Antibody variants against exodeoxyribonuclease 7 small subunit

The target is the small subunit of exodeoxyribonuclease 7 from Micrococcales.

Target sequence: MESEGTTSEPQELPEDIQALGYEEARDQLFSIVQTLERNQSGLEESIALWERSELLARRCEQWLDGARVRLDRALERQQDVPEESSSQD

Starting antibody Fv, numbered sequentially along each chain: VH: QVQLVQSGAEVKKPGASVKVSCKASGYTFTAFSIHWVRQAPGQGLEWMGYIGPNNGKTKYNEKFKGKATMTSDTSASTAYMELSSLRSDDTAVYYCARLNGSPLSDDYWGQGTTVTVSS VL: DIVMTQSPSTLSASVGDRVTITCKASQSVVLMLAWYQQKPGKAPKLLISDASSLASGVPSRFSGSGSGTEFTLTISSLQPDDFATYFCQQSYEAPYTFGQGTKLEIK

Folding the sequences together gives this model.
């Protein structure tokens, strides 16, 4: 009998969450947090909302990570100004 | 100011297809999904699905899977919906909308595109 | 699919009346319910989000209440501009279904 502890894998973001833009996901997350803070949901509903809030938070984080990578690439290009640009003077 | 402007009315024969456009302005196009909602003459509103304009991910109402295809062109800030194999009961006004996901932001709706399917 | 059922389908009232419109969901949508107003030939206009949050620019005579499976839209004193069709929509679980509509007519 193998009753070792379970390892939780990161959840893949569902397609409907992946479709959300950053501000949209942030706004939906805020709404869920307010709902949970007001304690107006039953237990099963609160768990479902909490799970959705986690997915929305990961979507926001995913978007911000993408923006950081793009910024880092742009800054690296600035430091490595192509010789073609400079030599056209 | 946020604005969604849709393409003009279409008259089609059964079996044809139509592609409705929805051009967005006044906000960062990739910041919000675009929803599509239809309204048959004298009837209520039906949610058709949405598209994430930054990555093209979609969610369809199962009723319209295979009928509707949602796409977007981020460089033109434009969402599209193509309806295939048109039938007379596809006659409706089709709206694009940036629907509110929370009290933090308002809804914005296109003016609607009338698609009429008749022989 | 979550079925949204509005009542009444048609409501006749006079300017100055207080009216209520109900929306029932086939399963709990918690507070994730919006109310829309639509006039002929126009796109819907958001009135209420998250069951009770008034949208920007909407007069305070509109209010929403409810949670779970039953929701109400109340207009405390009807104005001529309020004669329209009203729809609820849930945003808890896709497909984000609308109610069938309530037509508010002048008596």
């Amino acid at each position: 009998m193998e009753s070792e502890g379970t390892t939780s894998e990161p959840q893949e973001l569902p397609e409907d969450i992946q479709a959300l833009g950053y501000e949209e996901a942030r706004d939906q997350l805020f709404s869920i947090v307010q709902t949970l803070e007001r304690n107006q949901s039953g237990l099963e509903e609160s768990i479902a909302l909490w799970e959705r809030s986690e997915l929305l938070a990961r979507r926001c984080e995913q978007w911000l990570d993408g923006a950081r990578v793009r910024l880092d690439r742009a800054l690296e290009r600035q430091q490595d100004v192509p010789e073609e640009s400079s030599s056209q003077d | 100011q946020v604005q969604l402007v849709q393409s003009g009315a279409e008259v089609k024969k059964p079996g044809a297809s139509v592609k409705v456009s929805c051009k967005a302005s006044g906000y960062t196009f990739t910041a919000f999904s675009i929803h599509w909602v239809r309204q048959a003459p004298g009837q209520g509103l039906e949610w058709m699905g949405y598209i994430g304009p930054n990555n093209g991910k979609t969610k369809y109402n199962e009723k319209f899977k295979g009928k509707a295809t949602m796409t977007s062109d981020t460089s033109a800030s434009t969402a599209y919906m193509e309806l295939s194999s048109l039938r007379s009961d596809d006659t409706a006004v089709y709206y694009c909308a940036r629907l509110n996901g929370s009290p933090l932001s308002d809804d914005y709706w296109g003016q609607g595109t009338t698609v009429t399917v008749s022989s | 699919d979550i079925v949204m059922t509005q009542s009444p389908s048609t409501l006749s009232a006079s300017v100055g009346d207080r009216v209520t419109i109900t929306c029932k969901a086939s399963q709990s949508v918690v507070l994730m319910l919006a109310w829309y107003q639509q006039k002929p030939g126009k796109a819907p206009k958001l009135l209420i989000s998250d069951a009770s949050s008034l949208a920007s620019g909407v007069p305070s005579r509109f209010s929403g209440s409810g949670s779970g499976t039953e929701f109400t839209l109340t207009i405390s004193s009807l104005q001529p501009d309020d004669f329209a069709t009203y729809f609820c929509q849930q945003s808890y679980e896709a497909p984000y279904t609308f109610g069938q509509g309530t037509k508010l007519e002048i008596k």

All structures here are predicted, and the binding outcomes are computed from them rather than measured.

The first variant has histidine in place of heavy Ala31, and versus the starting design, our initial reference, it is probably an equally good binder. Histidine reaches target Trp63, and heavy Asn54 gains a hydrogen bond to target Arg59. However, alanine's contact with target Glu23 and backbone hydrogen bond to Glu24 disappear. Gains and losses seem to cancel, and the reference stays.

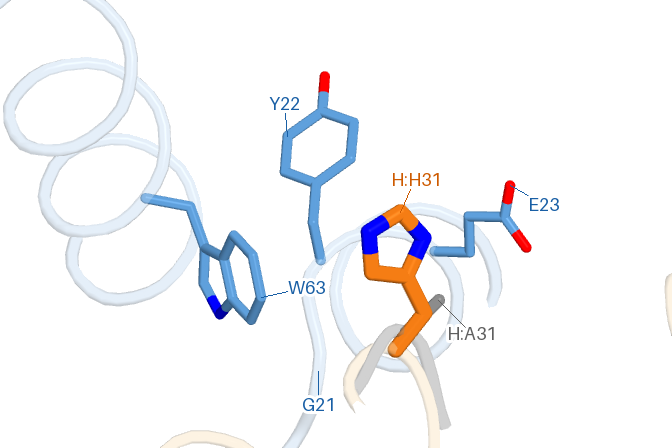
Histidine (orange) in place of heavy Ala31 (gray), with target residues including Glu23 and Trp63 in blue. Here and below, any dashes link polar atoms that lie close in one sampled model; some don't hold up in repeat predictions, and the text doesn't count them.

Given phenylalanine in place of light Met32, the variant is expected to equal the reference in binding. The ring keeps methionine's contacts with target Ile32 and Leu49 and adds Arg52. Elsewhere, changes include a new salt bridge from heavy Lys59 to target Glu15 and lost contact between heavy Ser102 and target Asp27. Either hydrophobic residue appears to serve, and methionine remains.

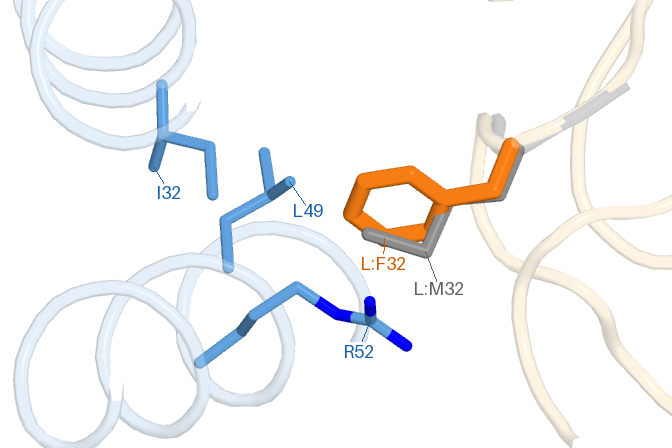
Phenylalanine in place of light Met32 near target Ile32, Leu49 and Arg52, with the old binder laid onto the new pose.

With serine in place of light Tyr92, predicted binding falls sharply. Tyrosine rests against target Leu49, whereas the serine variant cannot be placed reliably on the target. A small polar side chain presumably cannot cover leucine as a ring does, so tyrosine stays.

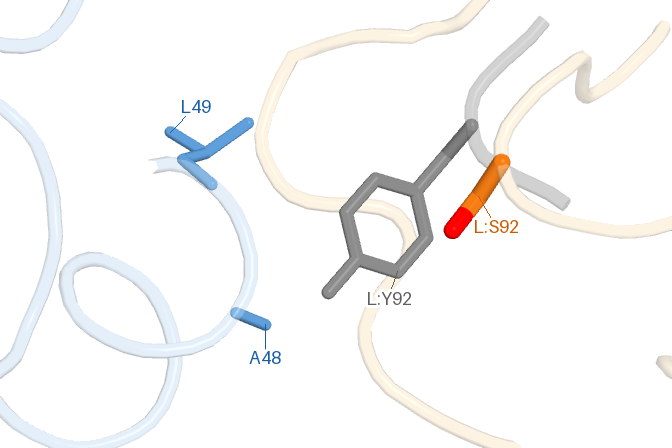
Serine in place of light Tyr92, with target Ala48 and Leu49.

For the complex, arginine in place of heavy Leu104 is predicted to be affinity-neutral. Leucine lies against target Asp27 and Phe30; arginine keeps the Phe30 contact and forms a salt bridge with Asp27. The cost of stripping water from the charges may offset their attraction. Leucine is retained.

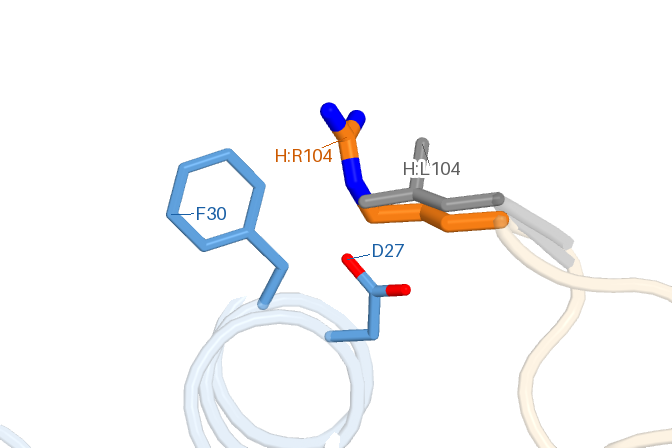
Arginine in place of heavy Leu104, with target Asp27 and Phe30.

Versus the reference, the variant with lysine in place of heavy Ser33 is probably the weaker binder. Serine hydrogen-bonds to target Glu24 through both backbone and side chain, while lysine leaves the binding arrangement uncertain. Although its charge complements glutamate, lysine may be too long for this space, and it is dropped.

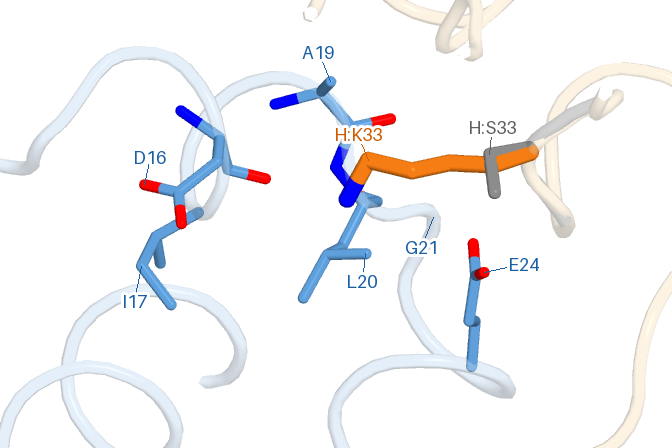
Lysine in place of heavy Ser33, laid onto the earlier design's pose near target Ala19, Leu20 and Glu24.

Given valine in place of heavy Ser33, the variant is expected to surpass the reference in binding. Valine gives up the side-chain hydrogen bond to target Glu24, keeps the backbone one, and nestles against Ala19, Leu20 and Glu24. Heavy Tyr50 and Lys57 gain hydrogen bonds to the target's Glu15 backbone and Gln18, respectively, while light Met32 leaves target Ile32. Compact nonpolar bulk seems to suit this spot, and the variant becomes the reference.

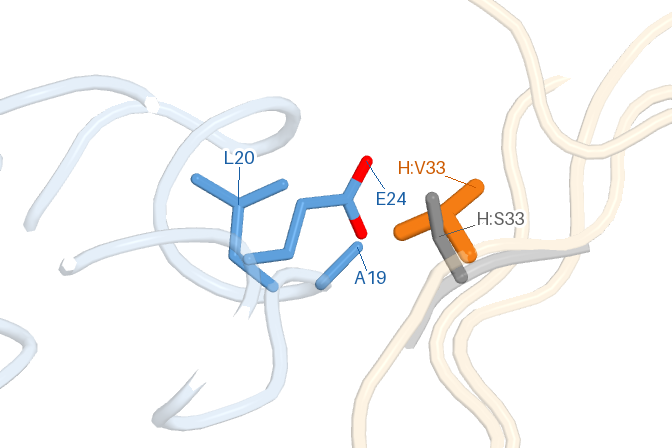
Valine in place of heavy Ser33, with target Ala19, Leu20 and Glu24.

With asparagine in place of heavy Phe32, modelled binding drops steeply. Phenylalanine lies along target Glu23 and Glu24, and without it no dependable complex emerges. Glutamate has nonpolar carbons beneath its charged tip, which a ring probably covers better than a small amide. Phenylalanine stays.

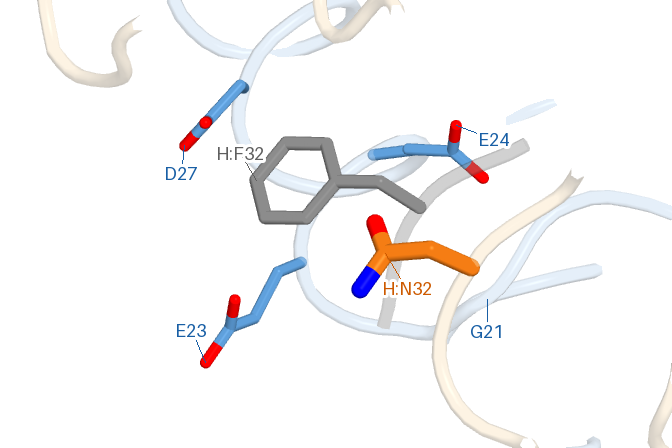
Asparagine in place of heavy Phe32, with target Gly21, Glu23, Glu24 and Asp27.

Tyrosine in place of light Ser52 is computed to be an affinity-neutral mutation. Serine has no consistent partner, whereas tyrosine meets target Gln40, and the light Gly68 backbone gains a hydrogen bond to target Glu45. These additions may be too peripheral to matter, and the reference is unchanged.

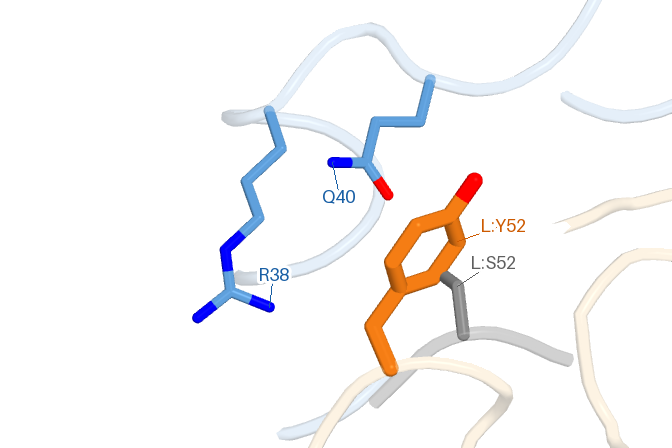
Tyrosine in place of light Ser52, with target Arg38 and Gln40.

Versus the reference, the variant with phenylalanine in place of heavy Asn54 is probably a much weaker binder. Asparagine hydrogen-bonds to the target's Ala19 backbone and Arg59. Phenylalanine can do neither and leans on target Trp63 instead. Heavy Ala31 also loses its backbone bond to target Glu24, and heavy Ser102 its contact with target Asp27. Aromatic contact apparently cannot replace these polar links, so asparagine remains.

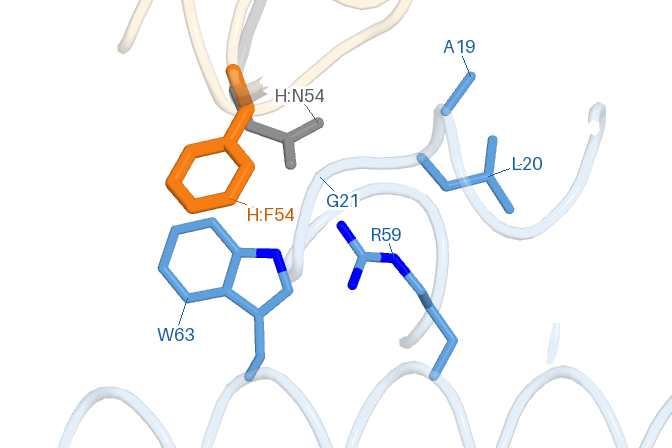
Phenylalanine in place of heavy Asn54, with target Ala19, Arg59 and Trp63.

Given tyrosine in place of light Met32, the variant is expected to fall far short of the reference in binding. Methionine now sits against target Arg52, while the tyrosine variant has no trustworthy placement. Since phenylalanine is tolerated, the extra hydroxyl may be responsible, though those two variants also differ at heavy position 33. Methionine is kept.

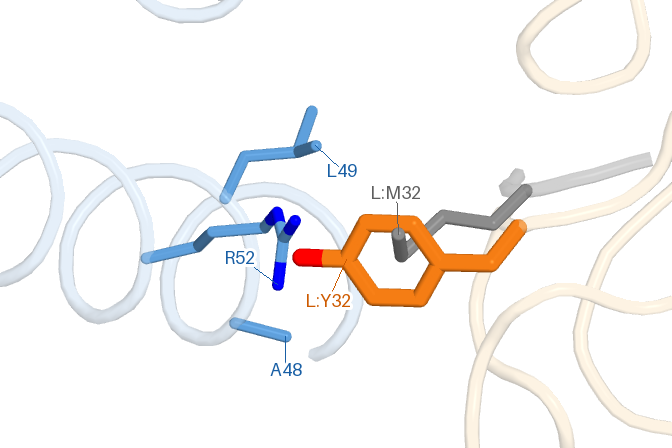
Tyrosine in place of light Met32, with target Ala48, Leu49 and Arg52.

With histidine in place of heavy Ala31, this time alongside heavy Val33, predicted binding rises. The backbone bond to target Glu24 survives, and another forms with Gly21. Histidine also hydrogen-bonds to target Glu23 and presses against it and Trp63. Heavy Asn54 reaches that tryptophan too, while heavy Lys57 loses target Ala19. Valine may seat the loop so that histidine adds contacts instead of trading them: a mutation's value can depend on its neighbors. This variant becomes the reference.

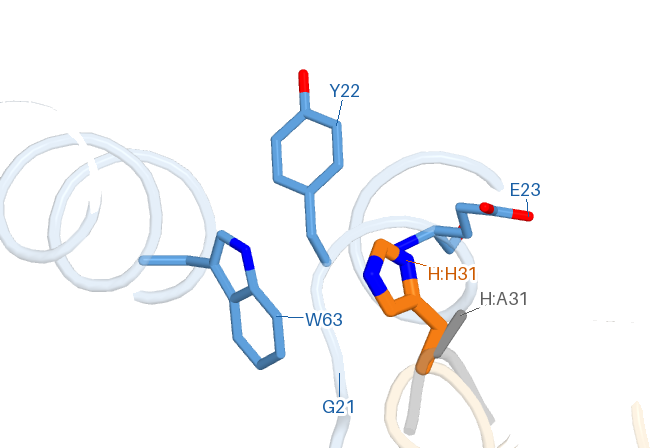
Histidine in place of heavy Ala31, with target Gly21, Tyr22, Glu23 and Trp63.

For the complex, isoleucine in place of heavy Lys57 is predicted to enhance affinity. Lysine's hydrogen bond to target Gln18 goes, but isoleucine still touches that residue and adds Ala19, while light Val30 picks up target Ala48. A branched hydrocarbon plausibly suits the methyl group of Ala19 better than a flexible charged chain. The mutation is carried forward into the reference.

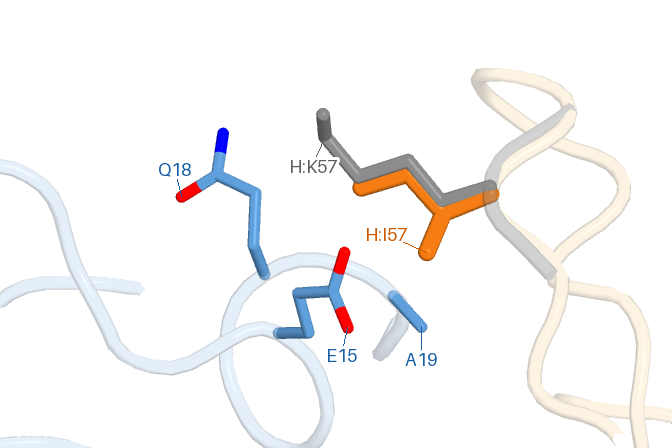
Isoleucine in place of heavy Lys57, with target Glu15, Gln18 and Ala19.

Versus the reference, the variant with proline in place of heavy Leu104 probably binds equally well. Leucine's contacts with target Asp27 and Phe30 vanish, and proline makes no lasting ones. Together with the arginine result, this suggests that the side chain contributes little. Leucine stays.

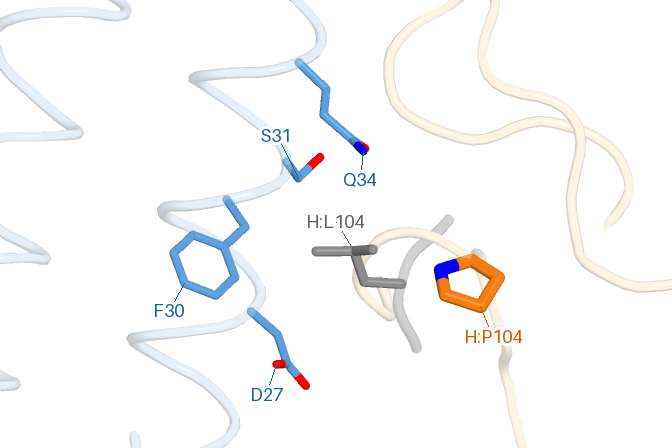
Proline in place of heavy Leu104, with target Asp27, Phe30, Ser31 and Gln34.

Given valine in place of heavy Gly52, the variant is expected to fall short of the reference in binding. Glycine only grazes target Ala19, and valine contacts it more fully, but heavy His31 loses its hydrogen bonds to the target backbone at Gly21, Glu23 and Glu24. The added bulk may wedge the neighboring loop away, so glycine is retained.

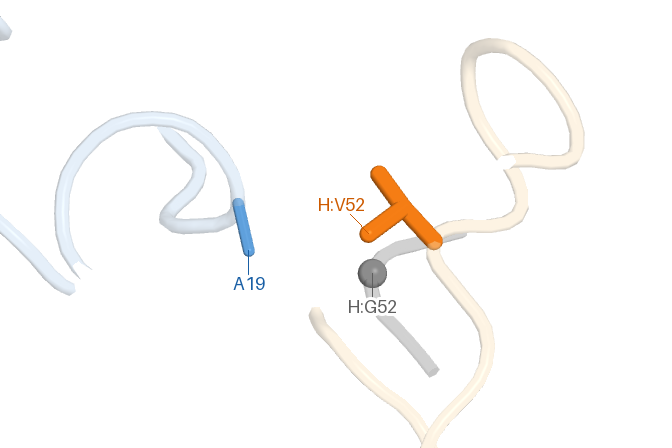
Valine in place of heavy Gly52, with target Ala19.

With alanine in place of light Tyr96, computed binding stays level. Tyrosine merely brushes target Asp16, and alanine has no regular partner. Unlike light Tyr92, this ring seems dispensable at the interface. The reference is unchanged.

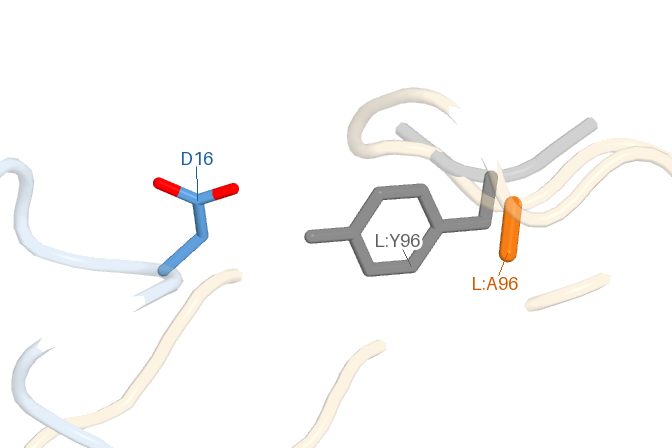
Alanine in place of light Tyr96, with target Asp16.

Phenylalanine in place of heavy Tyr50 is modelled as affinity-neutral. Both rings contact target Ala19, and phenylalanine adds Asp16, while heavy Val33 loses its packing against target Glu24. The hydroxyl appears unnecessary here, but with no net gain tyrosine stays.

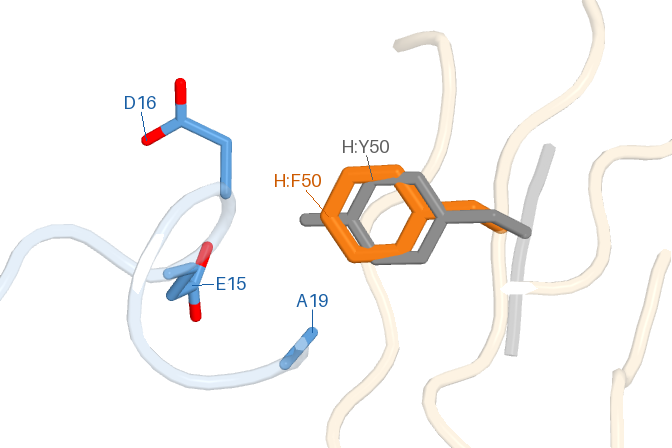
Phenylalanine in place of heavy Tyr50, with target Glu15, Asp16 and Ala19.

Versus the reference, the variant with glutamate in place of light Asp50 is probably just as good a binder. Either acid hydrogen-bonds to target Ser31, which likely explains the tie, and a new contact between heavy Ser102 and target Gln28 brings no evident benefit. Aspartate remains.

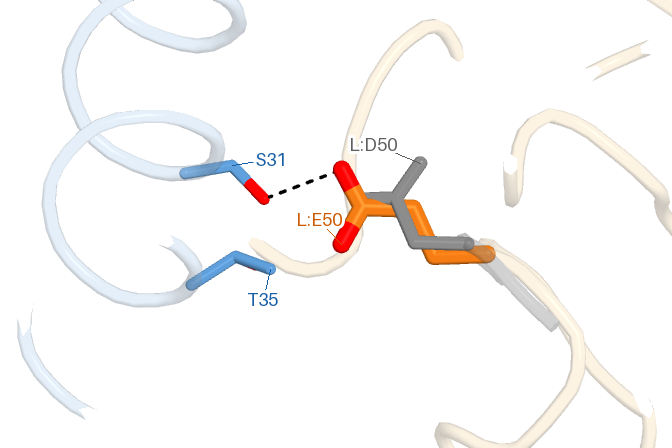
Glutamate in place of light Asp50, with target Ser31 and Thr35.

Given phenylalanine in place of heavy Asn100, the variant is expected to match the reference in binding. Asparagine hardly reaches target Glu24, and the ring finds no steady partner. Light Leu31 gains contact with target Ser41, and light Ser52 and Ser53 hydrogen-bond to target Arg38. The contacts do not explain why these additions bring nothing, and the reference stands.

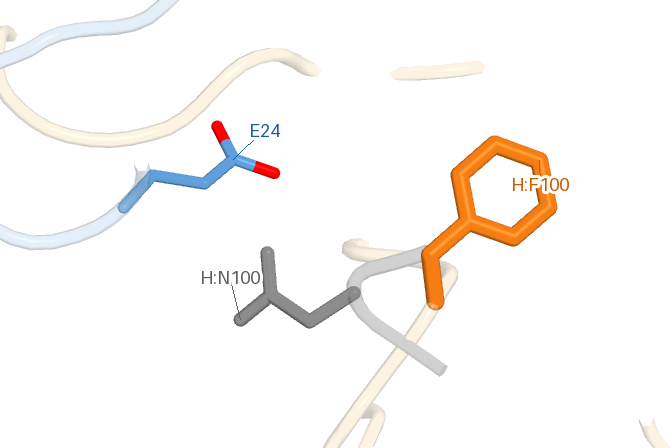
Phenylalanine in place of heavy Asn100, with target Glu24.

The best design overall carries heavy His31, Val33 and Ile57. It is predicted to bind far better than the start, with moderate confidence in the modelled interface.

Final sequence: VH: QVQLVQSGAEVKKPGASVKVSCKASGYTFTHFVIHWVRQAPGQGLEWMGYIGPNNGITKYNEKFKGKATMTSDTSASTAYMELSSLRSDDTAVYYCARLNGSPLSDDYWGQGTTVTVSS VL: DIVMTQSPSTLSASVGDRVTITCKASQSVVLMLAWYQQKPGKAPKLLISDASSLASGVPSRFSGSGSGTEFTLTISSLQPDDFATYFCQQSYEAPYTFGQGTKLEIK

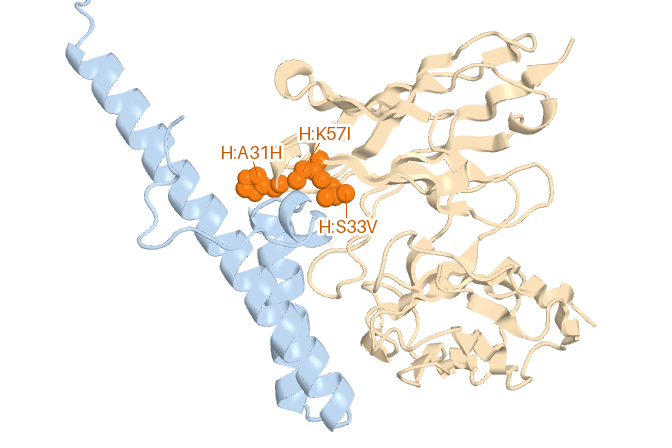
The final complex, with the target pale blue, the binder pale orange and the side chains that differ from the start as orange spheres.

The predictions favor a heavy chain that fits closely along target Gln18 to Glu24 and reaches Arg59 and Trp63. They prefer branched nonpolar residues around target Ala19, namely valine at heavy 33 and isoleucine at heavy 57. They also favor an aromatic ring at heavy 32, a hydrogen-bonding asparagine at heavy 54 and, with the valine present, histidine at heavy 31. On the light chain, they favor tyrosine at 92 against target Leu49 and methionine at 32, while either acid at 50 serves target Ser31.

The mutations to avoid, on these predictions, are lysine at heavy 33, added bulk at heavy 52, phenylalanine at heavy 54, tyrosine at light 32, and small polar replacements for the rings at heavy 32 and light 92. Heavy 50, 100 and 104 and light 52 and 96 tolerate the mutations tried, without any predicted gain.